Q: The target is a Lacal_2735 family protein from Bacteroidales: MEKYNRIVIELYKKCFSDHINGKEIDENVVSEAQKELNFAIDKAKVHNEPTDELESLKEDINHLKYNLL

The starting antibody Fv is: VH: QVQLVQSGAEVKKPGASVKVSCKASGYNFNLYNINWMRQAPGQGLEWMGWIRIVVEMKTYADKFQGRVTFTLDTSISTAYMELSRLRSDDTAVYYCARGLTKLSYLLSFAIWGQGTLVTVSS VL: DVVMTQSPLSLPVTLGQPASISCRSSQSLLRRDGNTGLHWYLQKPGQSPQLLIYEVSNRASGVPDRFSGSGSGTDFTLKISRVEAEDVGVYYCMQDLRYPPTFGQGTKLEIK

Computed backbone of the complex, before any changes:
């Protein structure tokens, strides 16, 4: 079973694949990735699970949204 | 202390494959990326690609697409680079490196492995 | 790909004298946050590269203050105020604003 929600992983990969390939990044996909990462972090907190890996992905998405778009 | 330790030198014939390991210690392996570079004798540095470990997202430089594979064994904090169908111009020192920060878009490589010489000759 | 061009490619220097290395990029390396994706490495003979300067002007941990970086946009300079014997090696600039990250050709600094 995958460690994290498949939707979170796919949204993250989509954002960075487009960035890496020089494609225009869809702001709606970035915002959805932020939303899903925040939800996954909150869920991990409720279950007393570490959040540092999810927070590292969120930092990447935030930088993409605010510094590269 | 933060370090990356690579596997030893290899001698290969054309057409063979080589797999180089890069073992991390002193930090949380999952939170950073591993980048791979190579340097042919007397030449400059060339980026081969990277892996975002948390999500196992792999990016290969176009030149190596189809011949290079990155894999992981997170239980021993180790990354692997395999290069197939070797040619004599693949003779180089291969390096793994980690960025200064966890951020995937900042590739200021602060930590480097010691390098692995791969020699491809008949 | 972003082309990084260094000059000079060979730099003989007398001990104790200053040295200056130029790096030019084929496009601006400025990020929206005001930081610049330009870094400098030194590869001493027989060693792995080591990070000297990140984001134009920030010295990496353990790097002596005789090393400084400057520049903006497409034009960057690494300076050594007084060259010491341990500074011998090949200096590389690298950009990471656009994939793939790309290196300059290298500048070989040697004592004459």
């Amino acid at each position: 079973m995958e460690k994290y929600n498949r939707i979170v992983i796919e949204l993250y990969k989509k954002c960075f694949s487009d960035h890496i390939n020089g494609k225009e990044i869809d702001e709606n996909v970035v915002s959805e990735a932020q939303k899903e990462l925040n939800f996954a972090i909150d869920k991990a907190k409720v279950h007393n699970e570490p959040t540092d890996e999810l927070e590292s992905l969120k930092e990447d998405i935030n930088h993409l949204k605010y510094n590269l778009l | 202390q933060v370090q990356l330790v690579q596997s030893g030198a290899e001698v290969k014939k054309p057409g063979a494959s080589v797999k180089v390991s890069c073992k991390a210690s002193g930090y949380n392996f999952n939170l950073y990326n591993i980048n791979w570079m190579r340097q042919a004798p007397g030449q400059g540095l060339e980026w081969m690609g990277w892996i975002r470990i948390v999500v196992e997202m792999k990016t290969y430089a176009d030149k190596f697409q189809g011949r290079v594979t990155f894999t992981l064994d997170t239980s021993i904090s180790t990354a692997y680079m395999e290069l197939s169908r070797l040619r004599s111009d693949d003779t180089a020192v291969y390096y793994c490196a980690r960025g200064l920060t966890k951020l995937s878009y900042l590739l200021s490589f602060a930590i480097w492995g010691q390098g692995t010489l791969v020699t491809v000759s008949s | 790909d972003v082309v990084m061009t260094q000059s000079p490619l060979s730099l003989p220097v007398t001990l104790g004298q200053p040295a200056s290395i130029s790096c030019r990029s084929s496009q601006s390396l400025l990020r929206r946050d005001g930081n610049t994706g330009l870094h400098w490495y030194l590869q001493k003979p027989g060693q792995s590269p080591q990070l000297l300067i990140y984001e134009v002007s920030n010295r990496a941990s353990g790097v002596p203050d005789r090393f400084s970086g400057s520049g903006s946009g497409t034009d960057f300079t690494l300076k050594i105020s007084r060259v010491e014997a341990e500074d011998v090696g090949v200096y590389y600039c690298m950009q990471d604003l656009r994939y793939p990250p790309t290196f300059g050709q290298g500048t070989k600094l040697e004592i004459k």

A: All structures and binding outcomes here are computer predictions, not measurements.

Q: Numbering is sequential along each chain, and residues without VH or VL belong to the target. The first step is VH S104->D, in CDR-H3, where serine hydrogen-bonds to D60 through its side chain and backbone. Would binding be weaker or stronger?

A: Weaker, the predictions say. Aspartate keeps the backbone bond, bonds to Y12 and touches F16, but its negative charge sits beside that of D60. Repulsion probably outweighs the gains.

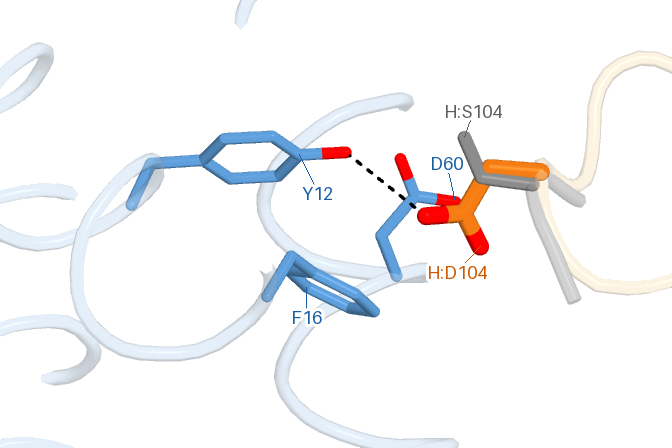
VH S104->D near Y12, F16 and D60, with the old side chain gray, the new one orange and target residues blue. Only one of the repeated predictions is pictured each time, with dashes for its possible hydrogen bonds; only those that persist from model to model count as bonds in the text.

Q: Next is VH R52->P/VH S104->T/VL Y99->F. The arginine bonds to Y12 and S56 and forms a salt bridge with D60, the serine bonds to D60, and the tyrosine touches I20. Does this bind more tightly?

A: No, far less tightly in the model. Threonine still bonds to D60 and phenylalanine touches H19 and I20, but proline makes no lasting contact. Losing the arginine's network is the likeliest cause, though this step doesn't isolate it.

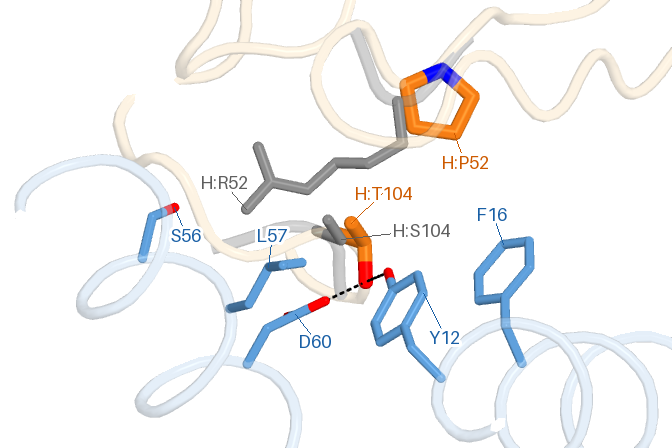
VH S104->T/VH R52->P near Y12, S56 and D60.

Q: Does VL Y99->S, replacing the CDR-L3 ring against I20, make a better binder?

A: No, it is predicted to be poorer. Serine hardly reaches I20, suggesting that this hydrophobic spot needs a larger partner.

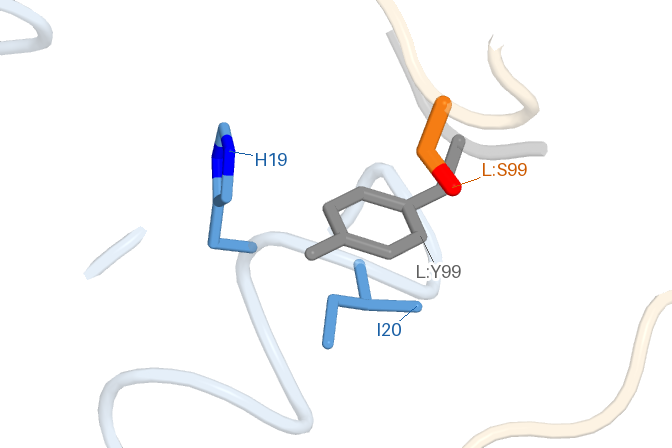
VL Y99->S near H19 and I20.

Q: In CDR-L1, VL R32 rests on N67 and bonds to the L69 backbone. Would VL R32->H weaken or strengthen binding?

A: Probably neither; the predictions are roughly equal, and the starting design remains the baseline. Histidine bonds to the N67 backbone and touches N67 and L68, apparently an even trade.

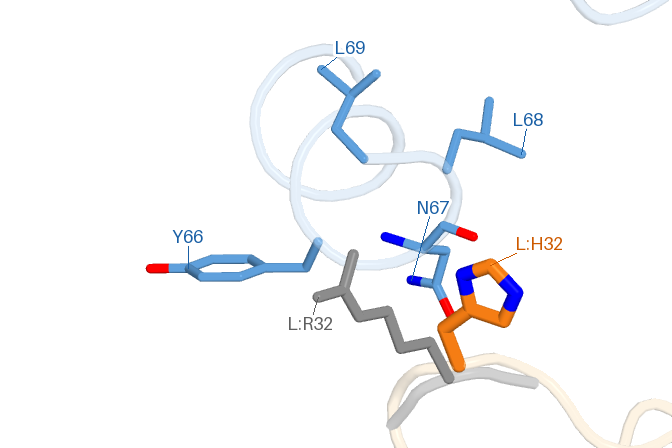
VL R32->H near N67, L68 and L69.

Q: VH R52->L replaces the CDR-H2 arginine that holds Y12, S56 and D60. Is binding tighter?

A: No, it is modelled as looser. Leucine touches Y12, but the hydrogen bonds and salt bridge disappear. A nonpolar side chain seems a poor partner for acidic D60.

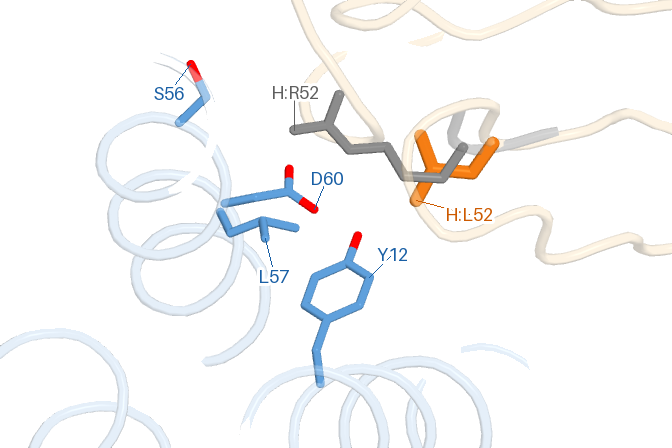
VH R52->L near Y12, S56 and D60.

Q: VL T36->S alters a CDR-L1 residue with no stable target contact. Is this the better binder?

A: Yes, it is predicted to be, and it becomes the baseline. Serine makes no stable contact either. VH L103 now touches H63, but the contacts don't clearly explain the gain.

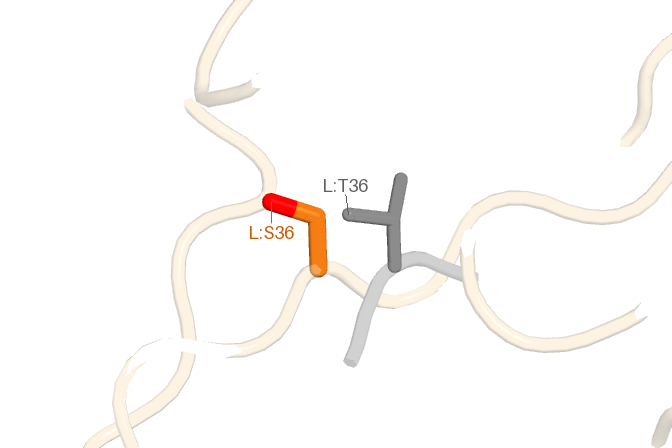
VL T36->S, with no target residue close enough to draw.

Q: Now take VH V55->E/VH M57->D/VL R32->F. The valine sits against I9, Y12, K13 and L57, the methionine against K13 and F16, and the arginine holds N67 and L69. Weaker or stronger?

A: Far weaker by prediction, with no reliable binding pose. Putting two acids on a largely hydrophobic patch is a plausible cause, but no single mutation can be blamed.

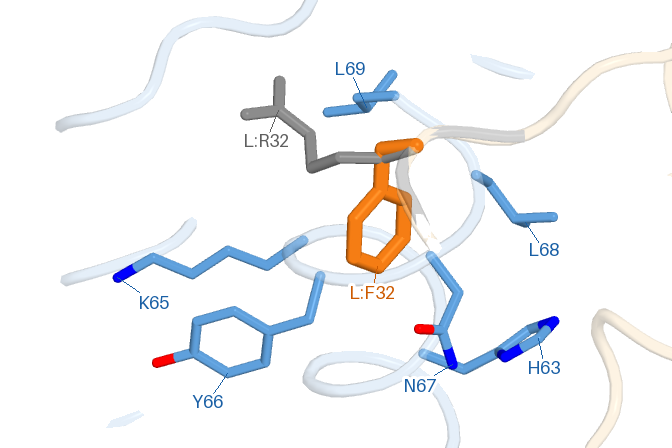
VL R32->F near N67, L68 and L69, with the variant laid onto the earlier design's pose.

Q: VL R31 leans on L68. Does VL R31->W bind more tightly than the baseline?

A: No, less tightly in the model. Tryptophan meets H63 and N67 instead, while VH L103 loses H63, VH Y105 loses F16 and VH N30 loses its bond to E53. The bulky ring may disturb how VH sits.

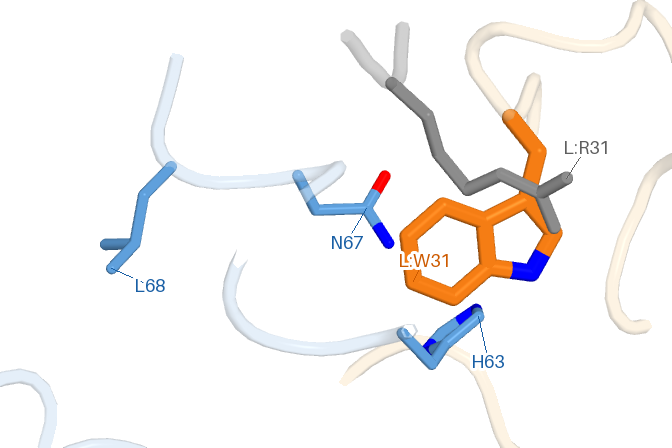
VL R31->W near H63, N67 and L68.

Q: In VH V54->R/VL R32->L/VL Y99->H, the old valine touches E53 and L57, the arginine N67 and L69, and the tyrosine I20. Is the variant a better binder?

A: No, it is predicted to be far poorer. Its position on the target is too uncertain for contacts to explain why.

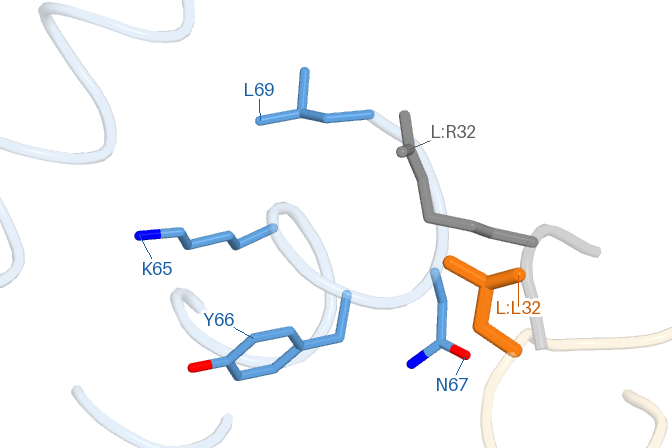
VL R32->L near Y66, N67 and L69.

Q: What about VH S104->G/VH Y105->W/VL Y99->R? The serine's backbone bonds to D60, VH Y105 touches F16, D60 and L68, and VL Y99 touches I20. Would binding weaken or strengthen?

A: It is expected to weaken. Glycine keeps the backbone bond, arginine keeps I20, and tryptophan also reaches H19, H63 and L64. However, VH V55 loses I9 and K13, and VH R52 loses the S56 backbone, so the local gains may come at the expense of CDR-H2.

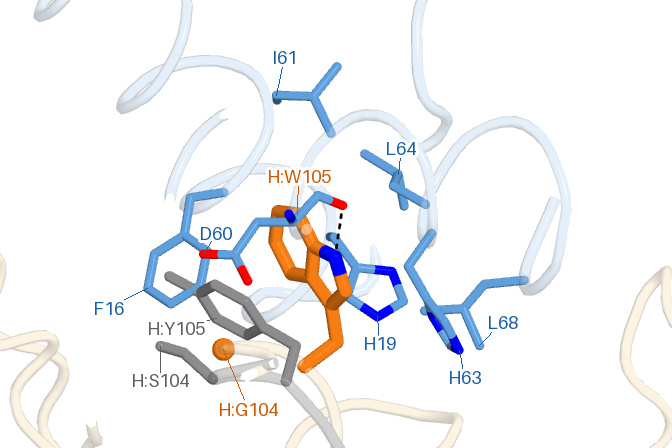
VH Y105->W/VH S104->G near F16, H19, D60 and H63.

Q: Does VH R52->K, replacing the arginine bonded to Y12, S56 and D60, tighten binding?

A: No, predicted binding is about as tight, and the baseline stays. Lysine gives up the hydrogen bonds to Y12 and S56 but touches Y12 and keeps the D60 salt bridge. Set beside leucine, this suggests that positive charge matters most here.

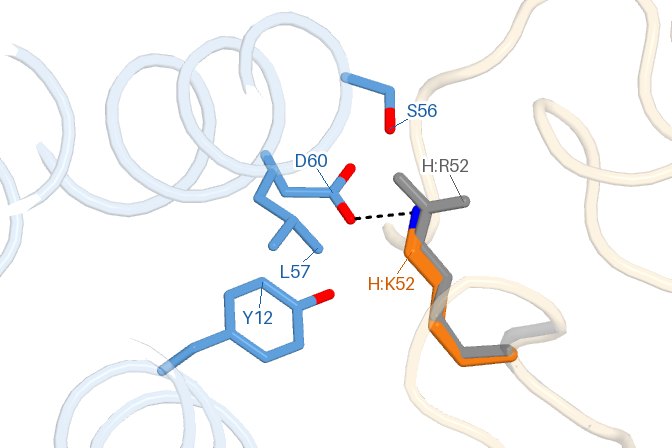
VH R52->K near Y12, S56 and D60.

Q: Next comes VH L31->H/VH T59->L/VH L103->Y. The first position touches D52 and E53, the second I20, and the third E59 and H63. Is this a better binder?

A: No, a far poorer one by prediction. The first two keep their partners, tyrosine trades H63 for S56, and VH N30 loses its bond to E53. These modest shifts don't readily explain so large a drop.

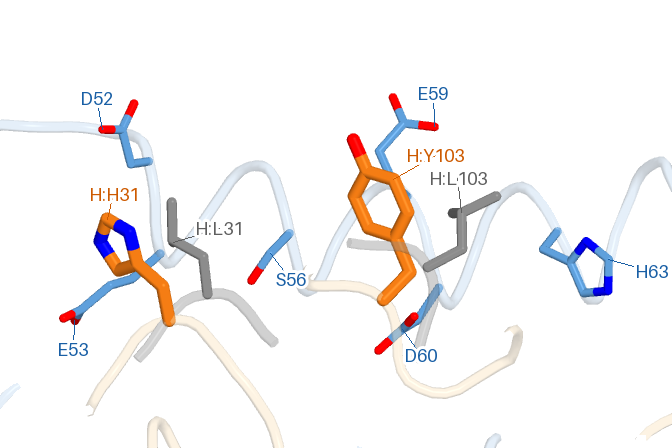
VH L103->Y/VH L31->H near D52, E53, S56, E59 and H63.

Q: VH V54 lies against E53 and L57. Would VH V54->P bind more weakly or more strongly?

A: More weakly, according to the model. Proline only grazes E53 and S56, so losing the hydrophobic contact with L57 is a likely cost.

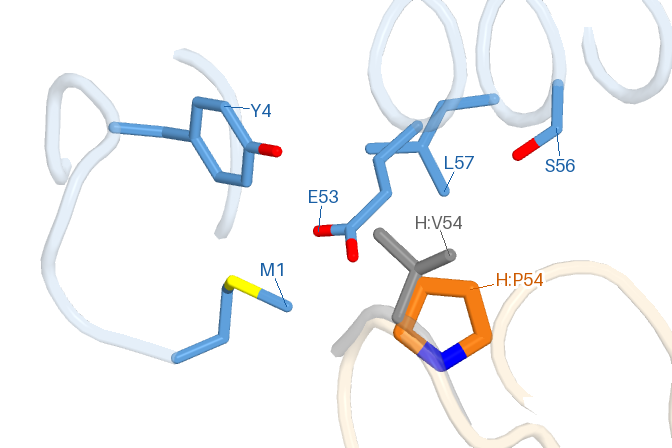
VH V54->P near E53, S56 and L57.

Q: In CDR-H1, VH L31 covers D52 and E53. Does VH L31->Q bind more tightly?

A: No, computed binding is looser. Glutamine keeps only D52. Although both target residues are acidic, leucine's shape seems to suit them better than a polar amide does.

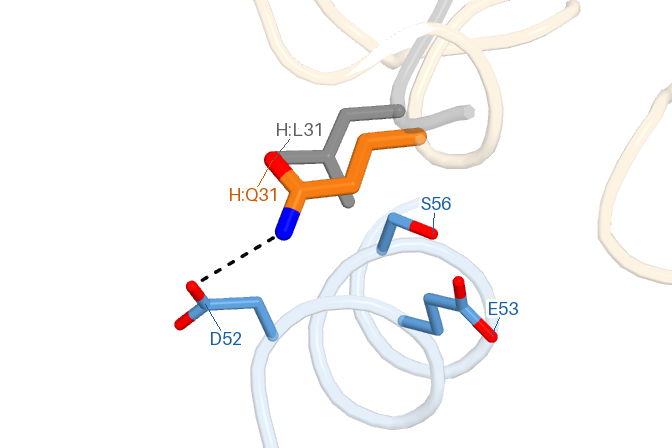
VH L31->Q near D52, E53 and S56.

Q: Consider VH N30->H/VH R52->L/VL R32->S. The asparagine bonds to E53, the VH arginine to Y12, S56 and D60, and the VL arginine to N67 and L69. Is the variant better?

A: No, it is predicted to bind far worse. Serine bonds to the backbone from Y66 to L68, but histidine only brushes E53 and leucine touches just F16. The lost salt bridge probably contributes, since VH R52->L is also unfavorable alone.

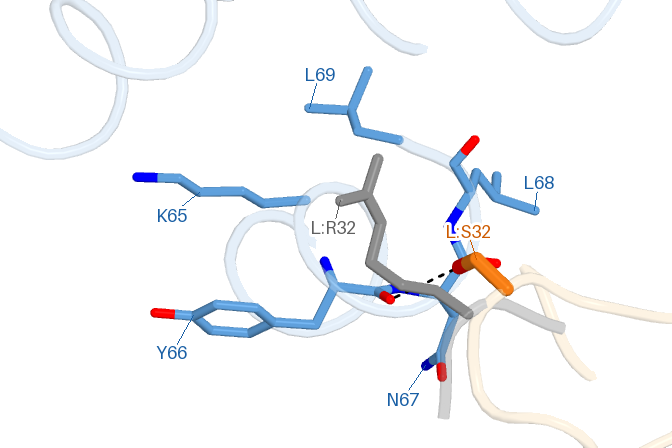
VL R32->S near Y66, N67, L68 and L69.

Q: VH Y105->T replaces the CDR-H3 ring against F16, D60 and L68. Weaker or stronger?

A: Stronger, the predictions say, so it joins VL T36->S in the baseline. Threonine keeps F16 and L68, while VL R32 gains a backbone bond with L68 and VL D33 bonds to N67. The smaller side chain may let CDR-L1 settle against the target's C-terminal end.

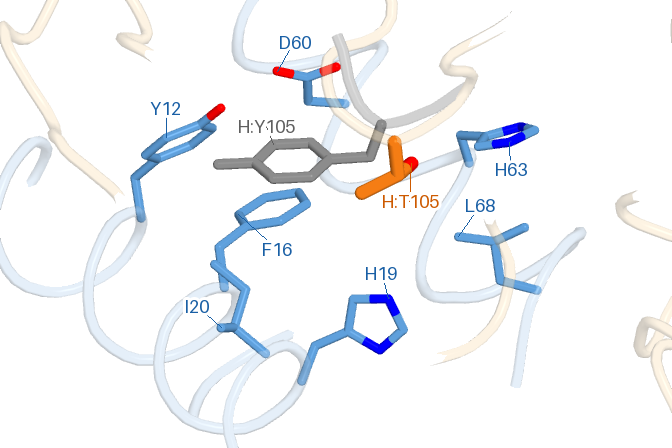
VH Y105->T near F16, D60, H63 and L68.

Q: In VH V55->I/VH M57->F/VH S104->L, the old valine touches I9, Y12, K13 and L57, the methionine touches K13, F16 and S17, and the serine bonds to D60. Is binding tighter?

A: Yes, it is modelled as tighter, and all three mutations enter the baseline. Isoleucine meets I9, Y12 and L57, phenylalanine meets Y12, K13 and F16, and leucine touches F16 and D60 while keeping the backbone bond. Fuller hydrophobic packing probably outweighs VH R52 losing Y12, though no one mutation can take the credit.

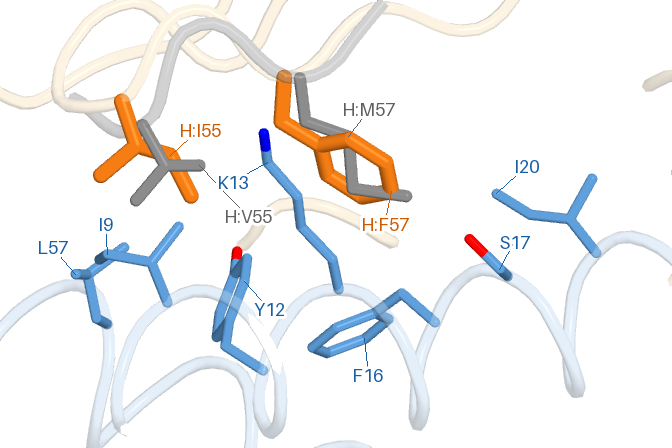
VH V55->I/VH M57->F near I9, Y12, K13, F16 and L57.

Q: VL R32 now touches L69 and bonds to the backbone of N67, L68 and L69. Does VL R32->Y make a better binder?

A: No, they are predicted to be on par, so the arginine stays. Tyrosine lies against Y66, L68 and L69. The backbone-to-backbone bonds with N67 and L68 survive, which may explain the tolerance.

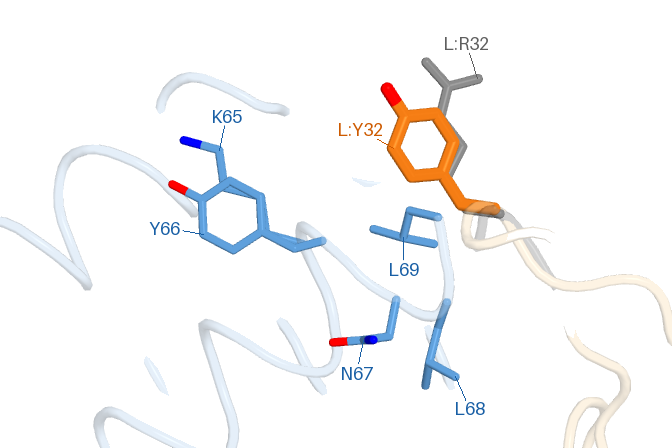
VL R32->Y near Y66, N67, L68 and L69.

Q: Which design is best overall?

A: The one carrying VH V55->I/VH M57->F/VH S104->L/VH Y105->T/VL T36->S. It is predicted to bind far better than the start, with a confidently modelled interface. Its sequence is: VH: QVQLVQSGAEVKKPGASVKVSCKASGYNFNLYNINWMRQAPGQGLEWMGWIRIVIEFKTYADKFQGRVTFTLDTSISTAYMELSRLRSDDTAVYYCARGLTKLLTLLSFAIWGQGTLVTVSS VL: DVVMTQSPLSLPVTLGQPASISCRSSQSLLRRDGNSGLHWYLQKPGQSPQLLIYEVSNRASGVPDRFSGSGSGTDFTLKISRVEAEDVGVYYCMQDLRYPPTFGQGTKLEIK

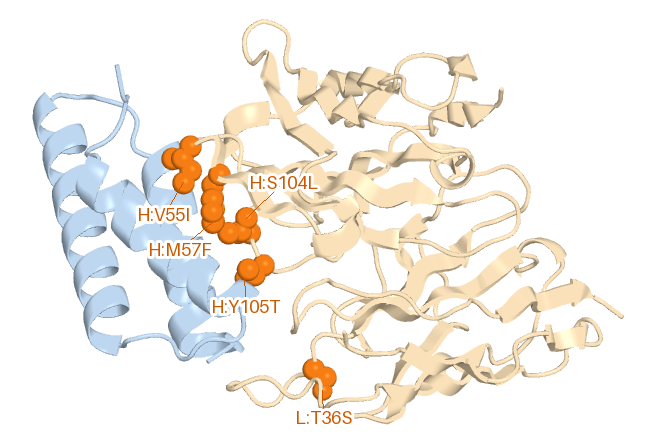
The final complex, with the target pale blue, the binder pale orange and side chains that differ from the start as orange spheres.

Q: What does this target want from a binder?

A: The predictions favor a positive charge at VH 52, arginine or lysine, paired with D60, which also bonds to the backbone of VH 104. They favor hydrophobic side chains at VH 55, 57 and 104, taken together, over I9, Y12, F16 and L57. Around that core, they favor leucine at VH 31 against D52 and E53, valine at VH 54 against L57, and tyrosine at VL 99 against I20.

Threonine is preferred to tyrosine at VH 105, and serine to threonine at VL 36, the latter for unclear reasons. CDR-L1 holds N67 to L69 largely through backbone bonds, and VL 32 tolerates histidine or tyrosine.

They disfavor an acid at VH 104, losing the charge at VH 52, proline at VH 54, glutamine at VH 31, serine at VL 99 and tryptophan at VL 31. Added bulk deserves caution wherever its new contacts displace those of other loops.